Designing an antibody Fv against a bacterial DUF5615 protein

The target is a bacterial protein containing a DUF5615 domain. Its binding site spans loops and neighboring strands and helices, mixing acidic, basic and hydrophobic side chains.

Target sequence: MKIKLDENMPAGLVKVLGNLGHDVVPVPDEGLGGRGDLEIWEAAQRVGRFLITQDLDFSDVYRYKPGTHNGIMVVRLRSPGRLALLEKVREIFQTEDTSKWRGSFIVLTDRKIRIRTPQAANAEN

Starting Fv: VH: EVQLLESGGGLVQPGGSLRLSCAASGFTVSDYYMGWVRQAPGKGLEWVSSIRVFRGRTYYADSVKGRFTISRDNSKNTLYLQMNSLRAEDTAVYYCAKSDGSDGLQLFAYWGQGTLVTVSS VL: DIQMTQSPSSLSASVGDRVTITCRASQYIGGQLNWYQQKPGKAPKLLIYSEDELESGVPSRFSGSGSGTDFTLTISSLQPEDFATYYCQQDLRRPLTFGQGTKVEIK

Backbone model:
């Protein structure tokens, strides 16, 4: 899967997720470091990338409706360390079928992952 | 042990200024999302301001924007709230509060004892 | 802004009762809802985060549930130390907003 890492995610995820077969690009590699959240979002959409972030500004599913984008995971963990972030994201990518994540809105918490797919969102209308 | 000790509250006239301090121990203030929550006498809780871990970005409730400034001093391990142009409706107990999670988790796991600010003629 | 409406505003209950407090968001907030307990003269205490995640050190008689806009805090068997005011809080977007509170009193 093509993935964009927001600047607040551990850089070590590039290698970890790359080793799992994903094409991962962090924000600094595209010259977006220090840019606003809208610019990061638009850059990820322009190149067809799934976005992984821990920023609250991406938490609103009504702004990021499933089926209108290339997918997003918002990370909401109680563990503040970069190692804990890396290990949790690695674990989820190892245990979940990520082929269903394109266009989805995903919230990752300490004990669970909440996935709203384009299909599930349409059925709930 | 996480401890948060607020100080700097008191009686002030409308239009006046106060600086609240929140001395932290048991953690480094720059490592956590932190904020100020206030409670007017007999009323509920109201979020006032926050400071993020990443890049120290700051956010304010509309009712205080332009008048209040949140900041931190990492060398003193202290969070501040500079309050200018105070109004009677700013009268409240002000709590310093700390998250225990990533910036995407805007909750308050630890709270100080609160410091009372009274804005009255 | 996202408004949080709690009900009831107060209730009376006996030790051992099952207590249910509801919180409604004015728009979809997913699972981004937290619950706090506040006793008179004290700071709030976090009970539940992210809808149903129990805070460390909080008794298992407390539980959270809900969907999208409608959330519930349940105390399965009320204890003497549970008489307090309870607040819900959303953290989907700023301003972070709290419910008006639900006071749980001794019957």
């Amino acid at each position: 899967m093509k993935i964009k890492l927001d600047e607040n995610m551990p850089a070590g995820l590039v290698k970890v997720l790359g080793n799992l077969g994903h094409d991962v690009v962090p924000v600094p590699d595209e010259g977006l470091g220090g840019r606003g959240d809208l610019e990061i979002w638009e850059a990820a959409q322009r190149v067809g990338r799934f976005l992984i972030t821990q920023d609250l500004d991406f938490s609103d599913v009504y702004r990021y409706k499933p089926g209108t984008h290339n997918g997003i995971m918002v990370v909401r963990l109680r563990s503040p360390g970069r190692l804990a972030l890396l290990e949790k994201v690695r674990e989820i990518f190892q245990t979940e079928d990520t082929s269903k994540w394109r266009g989805s809105f995903i919230v990752l918490t300490d004990r669970k992952i909440r996935i709203r797919t384009p299909q599930a969102a349409n059925a709930e209308n | 042990e996480v401890q948060l000790l607020e100080s700097g509250g008191g009686l002030v006239q409308p239009g006046g200024s106060l600086r609240l301090s929140c001395a932290a121990s048991g953690f480094t203030v720059s490592d956590y999302y932190m904020g100020w929550v206030r409670q007017a006498p007999g009323k509920g809780l109201e979020w006032v301001s926050s400071i993020r871990v990443f890049r120290g970005r700051t956010y304010y409730a509309d009712s205080v924007k332009g008048r209040f400034t949140i900041s931190r001093d990492n060398s003193k391990n202290t969070l501040y709230l500079q309050m200018n142009s105070l109004r009677a409706e700013d009268t409240a107990v002000y709590y310093c509060a700390k998250s225990d999670g990533s910036d995407g988790l805007q909750l308050f796991a630890y709270w100080g004892q609160g410091t009372l600010v009274t804005v009255s003629s | 802004d996202i408004q949080m409406t709690q009900s009831p505003s107060s209730l009376s209950a006996s030790v051992g009762d099952r207590v249910t407090i509801t919180c409604r968001a004015s728009q979809y907030i997913g699972g981004q809802l937290n619950w706090y307990q506040q006793k008179p003269g004290k700071a709030p205490k976090l009970l539940i985060y992210s809808e149903d995640e129990l805070e460390s050190g909080v008794p298992s008689r407390f539980s959270g549930s809900g969907s999208g806009t409608d959330f519930t805090l349940t105390i399965s068997s009320l204890q003497p130390e549970d008489f307090a005011t309870y607040y819900c809080q959303q953290d989907l977007r700023r301003p972070l907003t709290f419910g008006q509170g639900t006071k749980v009193e001794i019957k």

Binder residues are marked HC (heavy chain) or LC (light chain), and unmarked residues are the target's. Numbering is sequential along each chain. Each variant is compared with the parent, the best design so far. All structures and binding effects are computed, and would need confirming by experiment.

1. LC R94I replaces a CDR-L3 arginine that forms a salt bridge with Asp57. In this binder, the swap is predicted to reduce binding, and the parent stays. No reliable model of the complex emerges, so the cause is uncertain: the charge may matter in this parent, or isoleucine's branched shape may fit poorly.

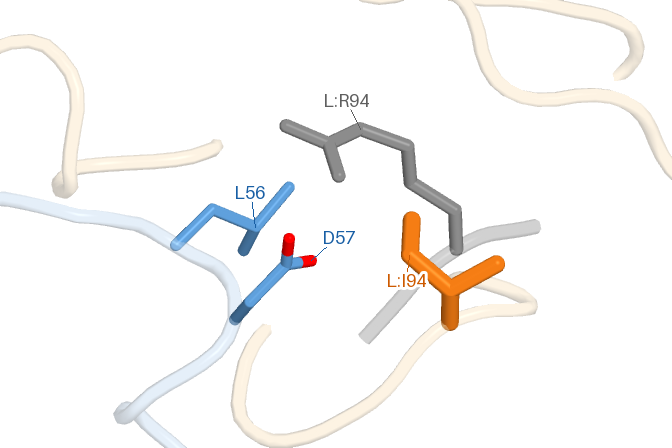
LC R94I near Leu56 and Asp57, with the old side chain gray, the new one orange and target residues blue. Only one of the repeated predictions is pictured each time, with dashes for its possible hydrogen bonds; the description keeps to bonds found in a majority of the models.

2. LC D52Y replaces a CDR-L2 aspartate paired with Lys112. Were the binder to take on this swap, the expected result would be a loss of binding, so it is dropped. The variant cannot be placed on the target with confidence. A bulky, neutral ring probably suits this basic patch less well than a carboxylate.

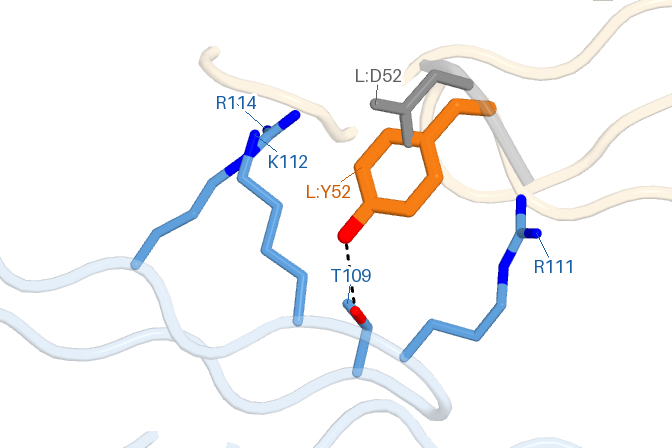
LC D52Y near Arg111, Lys112 and Arg114.

3. HC L105N changes a CDR-H3 leucine lying against Arg76 and Arg78. Predicted binding improves greatly, and the variant becomes the parent. HC Asn105 only brushes Gln54, Arg76, Leu77 and Pro80, but HC Asp103 gains a hydrogen bond to Asn8 and LC Leu92 reaches Phe105, while some other LC contacts lapse. A polar side chain may let the loop settle better on this largely polar surface.

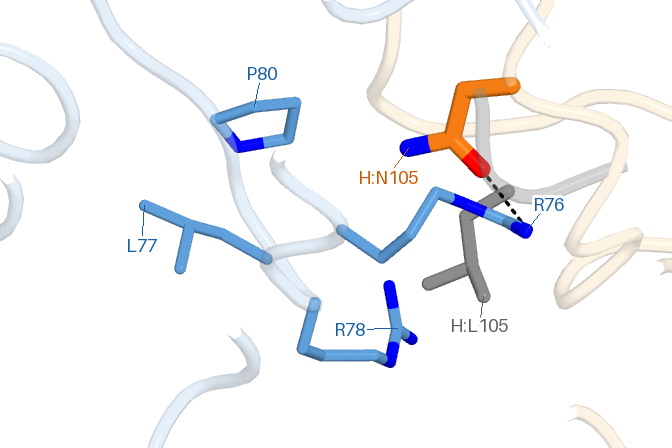
HC L105N near Arg76, Leu77, Arg78 and Pro80.

4. HC D100N neutralizes a CDR-H3 aspartate that forms a salt bridge with Arg78. The swap lowers predicted affinity and is not kept. The asparagine packs on Arg78 and hydrogen-bonds to the backbone of Leu77 and Arg78, while CDR-H2 loses salt bridges to Glu7 and Asp37. With size nearly unchanged, the missing charge is the likely cause.

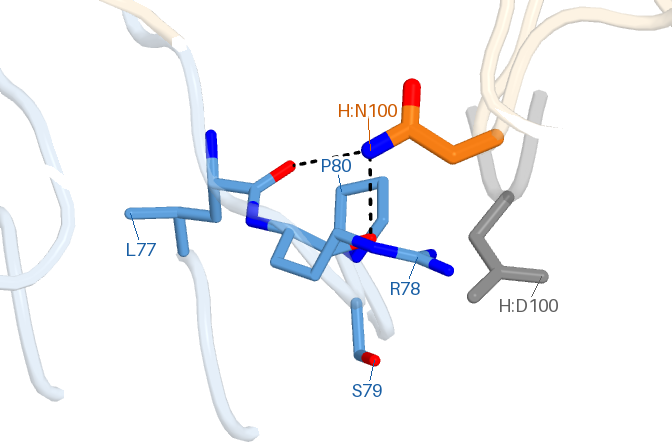
HC D100N near Leu77, Arg78 and Pro80.

5. HC G101R, G104S and L107A alter CDR-H3 together. The old residues graze Pro80, the Gln54 to Leu56 stretch and Arg78, respectively. The predicted outcome is a large loss of affinity, and the parent stands. HC Arg101 packs on Pro80 and HC Ser104 bonds backbone to backbone with Gln54, but HC Ala107 makes no lasting contact, and contacts with Glu7 and Asn8 are lost. Replacing the flexible glycines may strain the loop, though no single swap can be blamed.

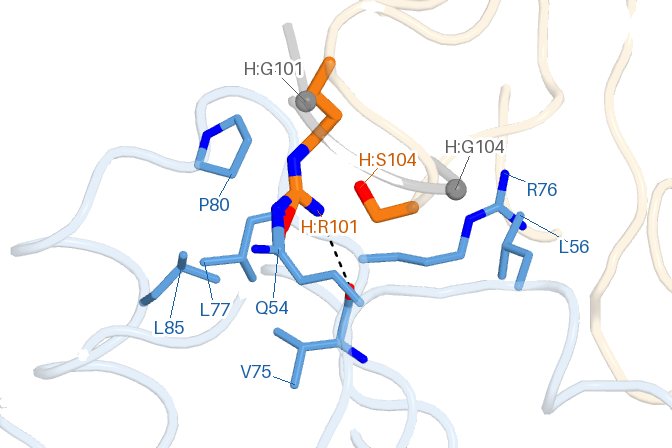
HC G104S and G101R near Gln54, Leu56, Arg76 and Pro80.

6. HC Y110F is combined with LC Y28V and L92E. HC Tyr110 skims Arg78, LC Tyr28 packs on Arg116 and bonds through its backbone to Tyr62, and LC Leu92 rests on Ser59 and Phe105. Together the swaps sharply reduce modelled binding and are discarded. HC Phe110 still skims Arg78, LC Val28 contacts Arg116 and Glu124, and LC Glu92 pairs with Arg116. The new salt bridge may not repay the lost packing, but the effects cannot be separated.

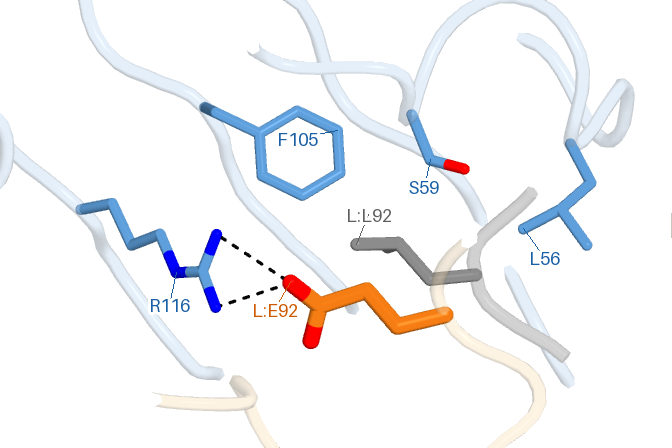
LC L92E near Ser59, Phe105 and Arg116.

7. HC L107H accompanies LC G31D and Y49F. HC Leu107 lightly touches Arg78, LC Gly31 lies at the edge of Arg114, and framework residue LC Tyr49 packs on Arg78. Adopting these swaps would bring a large predicted loss of binding, so the parent remains. Without a dependable model of the complex, the contacts offer no explanation.

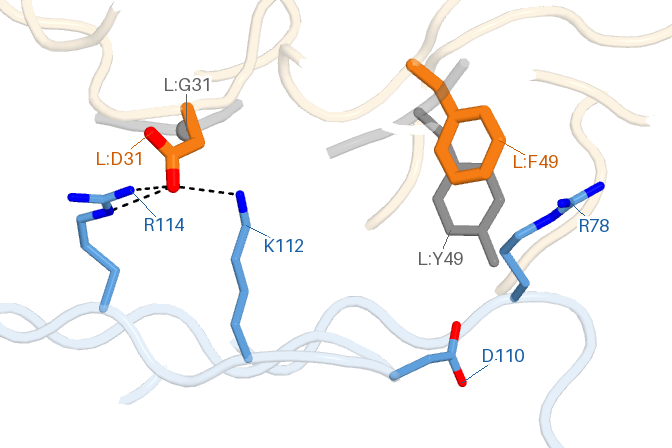
LC G31D and Y49F near Arg78, Lys112 and Arg114.

8. LC R94W puts tryptophan in place of the arginine paired with Asp57. Computed binding deteriorates greatly, and the swap is dropped. The tryptophan packs on Leu56 and hydrogen-bonds to Asp57, but the salt bridge goes, as does the bond from HC Asp103 to Asn8. The rigid indole may be too bulky for this spot.

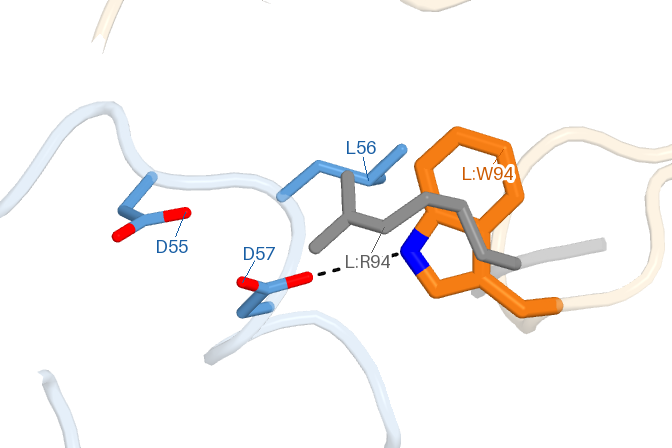
LC R94W near Asp55, Leu56 and Asp57.

9. LC Y28F removes the hydroxyl from the CDR-L1 tyrosine that contacts Tyr62 and Arg116. This lowers expected affinity, leaving the parent unchanged. The ring still packs on Arg116, but the bond to Tyr62 disappears, along with a salt bridge from LC Glu51 to Lys112. Since the Tyr62 bond came from the binder's backbone, the hydroxyl may help indirectly by positioning the loop.

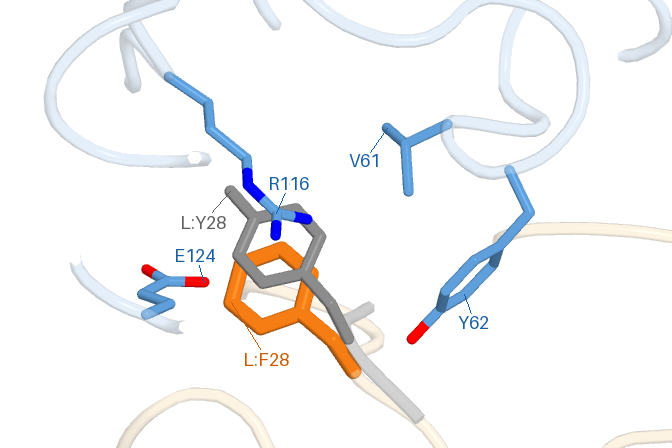
LC Y28F near Val61, Tyr62 and Arg116.

10. HC G101S adds a small side chain where glycine grazes Pro80. The prediction is essentially no change in affinity, so the parent is retained. The serine packs on Pro80, suggesting that there is room here but little to gain from this contact.

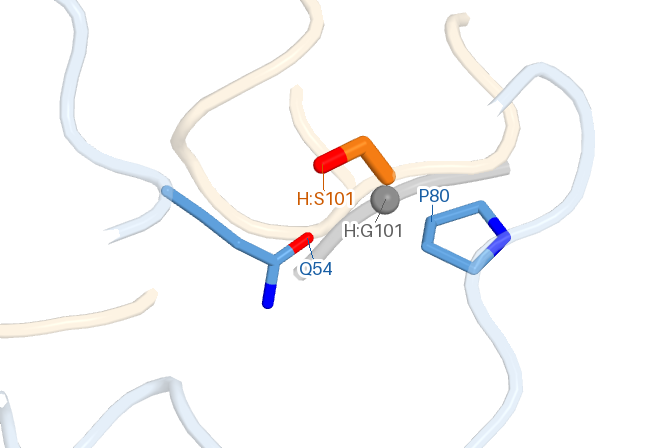
HC G101S near Gln54 and Pro80.

11. HC F54W enlarges a CDR-H2 ring that packs on Glu7 and Asn8. In this binder, the swap reduces predicted binding and is set aside. The tryptophan packs on Glu7 and hydrogen-bonds to it, but leaves Asn8, and HC Arg55 loses its salt bridge to Glu7. The larger ring may displace a more useful neighbor.

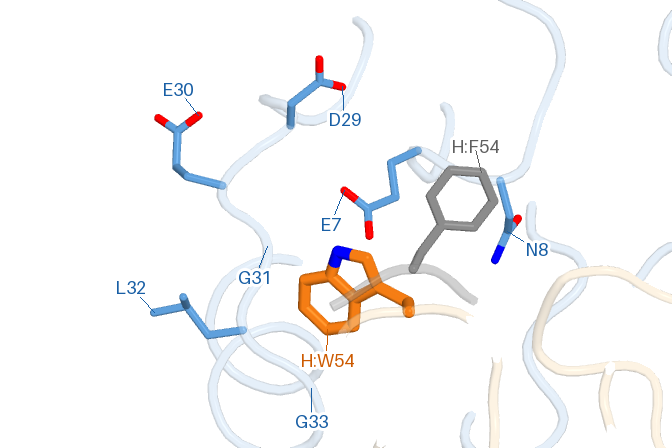
HC F54W near Glu7, Asn8 and the Asp29 to Gly33 stretch.

12. LC R93F replaces a CDR-L3 arginine that packs against and pairs with Asp60. The expected result is an improvement in binding, and this variant becomes the parent. The Fv shifts on the target, LC Phe93 meets Leu56, Val61 and Tyr64, and HC Arg57 trades Asp57 for Glu7. Covering this hydrophobic patch probably outweighs the lost charge pair.

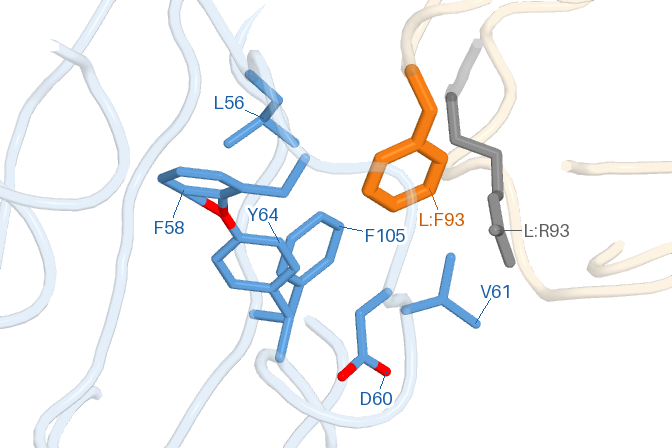
LC R93F near Leu56, Asp60, Val61 and Tyr64.

13. LC L92E is now made alone. In this parent, the leucine packs on Leu56, Phe105 and Val107 and bonds through its backbone to Arg76. Modelled binding deteriorates sharply, and the swap is rejected. The glutamate pairs with Arg76 and makes a backbone hydrogen bond to Ser59, but gives up the nonpolar packing. A charge is probably costly beside these hydrophobic residues, which may also help explain variant 6.

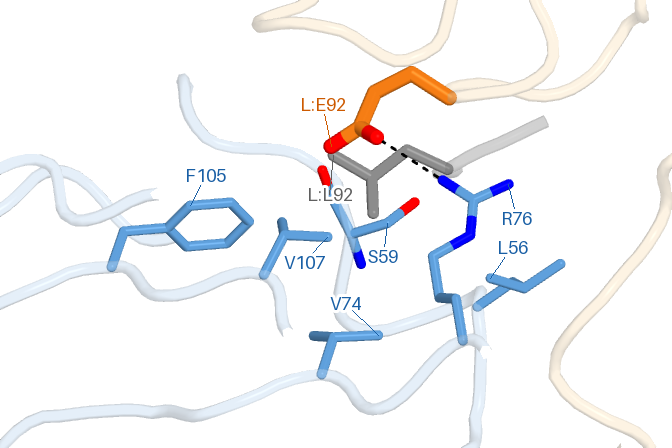
LC L92E near Leu56, Arg76, Phe105 and Val107.

14. LC R94L replaces an arginine that now pairs with Asp37, Asp55 and Asp57 and bonds to the Leu56 backbone. The swap leaves predicted affinity about the same and is not carried forward. The leucine packs on Asp57, while LC Phe93 gains Phe105 and HC Asn105 gains Leu77. This packing may offset the lost salt bridges, so the charge appears dispensable here. Isoleucine and tryptophan were tried in earlier parents, so either shape or context could explain the difference.

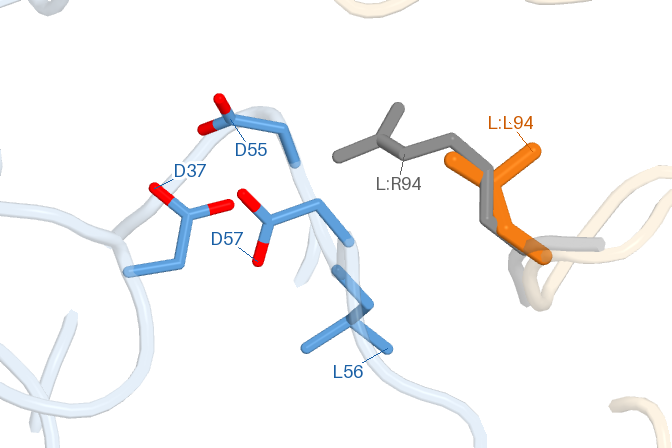
LC R94L near Asp37, Asp55 and Asp57.

15. HC R52G and Q106N join LC P95A. HC Arg52 forms a salt bridge with Asp55, HC Gln106 brushes Asp55 and Arg76, and LC Pro95 just reaches Ser59. The predicted outcome is a loss of affinity, and the parent stays. HC Asn106 packs on Leu56, the new glycine and alanine hold no stable contact, and HC Arg57 loses Glu7. Removing the Asp55 salt bridge is a plausible cause, though it is not tested alone.

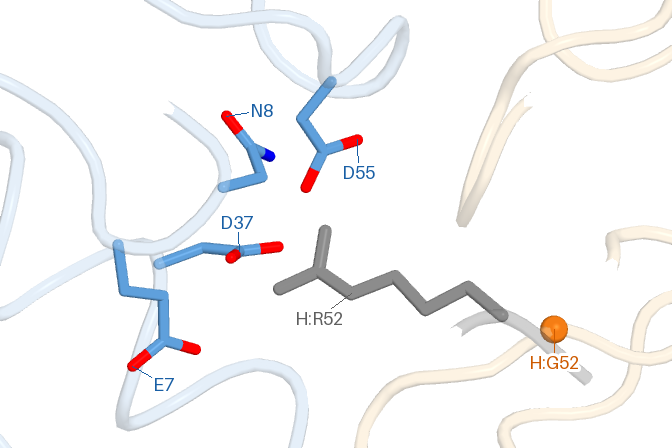
HC R52G near Glu7, Asp37 and Asp55.

16. HC L107F is combined with LC G30D and Q32A. HC Leu107 packs on Arg78, LC Gly30 skims Val107 and Arg114, and LC Gln32 rests on Val107. Together the swaps boost predicted binding, and all are kept. HC Phe107 packs on Arg78, LC Asp30 packs on Arg114, and LC Ala32 lightly touches Arg76. HC Arg55 gains salt bridges to Asp6 and Asp37 as HC Arg57 loses those to Glu7 and Asp37. An aromatic ring against arginine and an acid near the basic patch could both help, but neither effect is isolated.

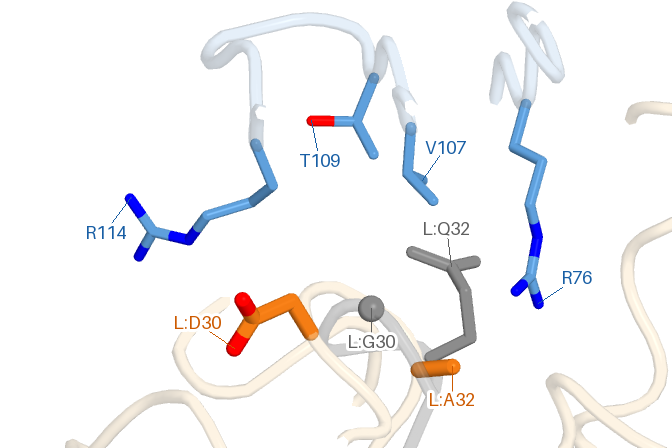
LC G30D and Q32A near Arg76, Val107 and Arg114.

Variant 16 is the best design overall, carrying HC L105N and L107F with LC G30D, Q32A and R93F. Its interface is modelled with confidence, and it is predicted to bind far better than the starting Fv.

Final Fv: VH: EVQLLESGGGLVQPGGSLRLSCAASGFTVSDYYMGWVRQAPGKGLEWVSSIRVFRGRTYYADSVKGRFTISRDNSKNTLYLQMNSLRAEDTAVYYCAKSDGSDGNQFFAYWGQGTLVTVSS VL: DIQMTQSPSSLSASVGDRVTITCRASQYIDGALNWYQQKPGKAPKLLIYSEDELESGVPSRFSGSGSGTDFTLTISSLQPEDFATYYCQQDLFRPLTFGQGTKVEIK

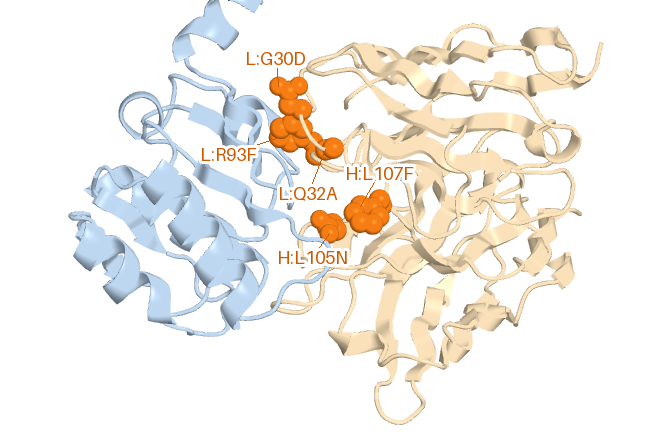
The final complex, with the target pale blue, the binder pale orange and side chains that differ from the start as orange spheres.

The predictions favor a binder that matches each patch of this target. On the basic side, they favor acids at HC 100 for Arg78 and LC 52 for Lys112, with polar asparagine at HC 105 beside Arg76 and tyrosine at LC 28 against Arg116. In the final model, LC Glu51, Glu53, Glu55 and Asp91 also pair with target arginines, while HC Arg52, Arg55 and Arg57 meet the acidic side around Glu7, Asp37, Asp55 and Asp57, though none of these is tested alone. The hydrophobic patch around Val61 and Phe105 favors leucine at LC 92 and phenylalanine at LC 93.

HC 101 tolerates serine, and LC 94 tolerates leucine in a parent carrying LC Phe93. The predictions weigh against glutamate at LC 92, tryptophan at HC 54, isoleucine or tryptophan at LC 94, and removing the charge at HC 100 or LC 52. They favor a new polar contact only when it does not cost better packing or charge pairing nearby.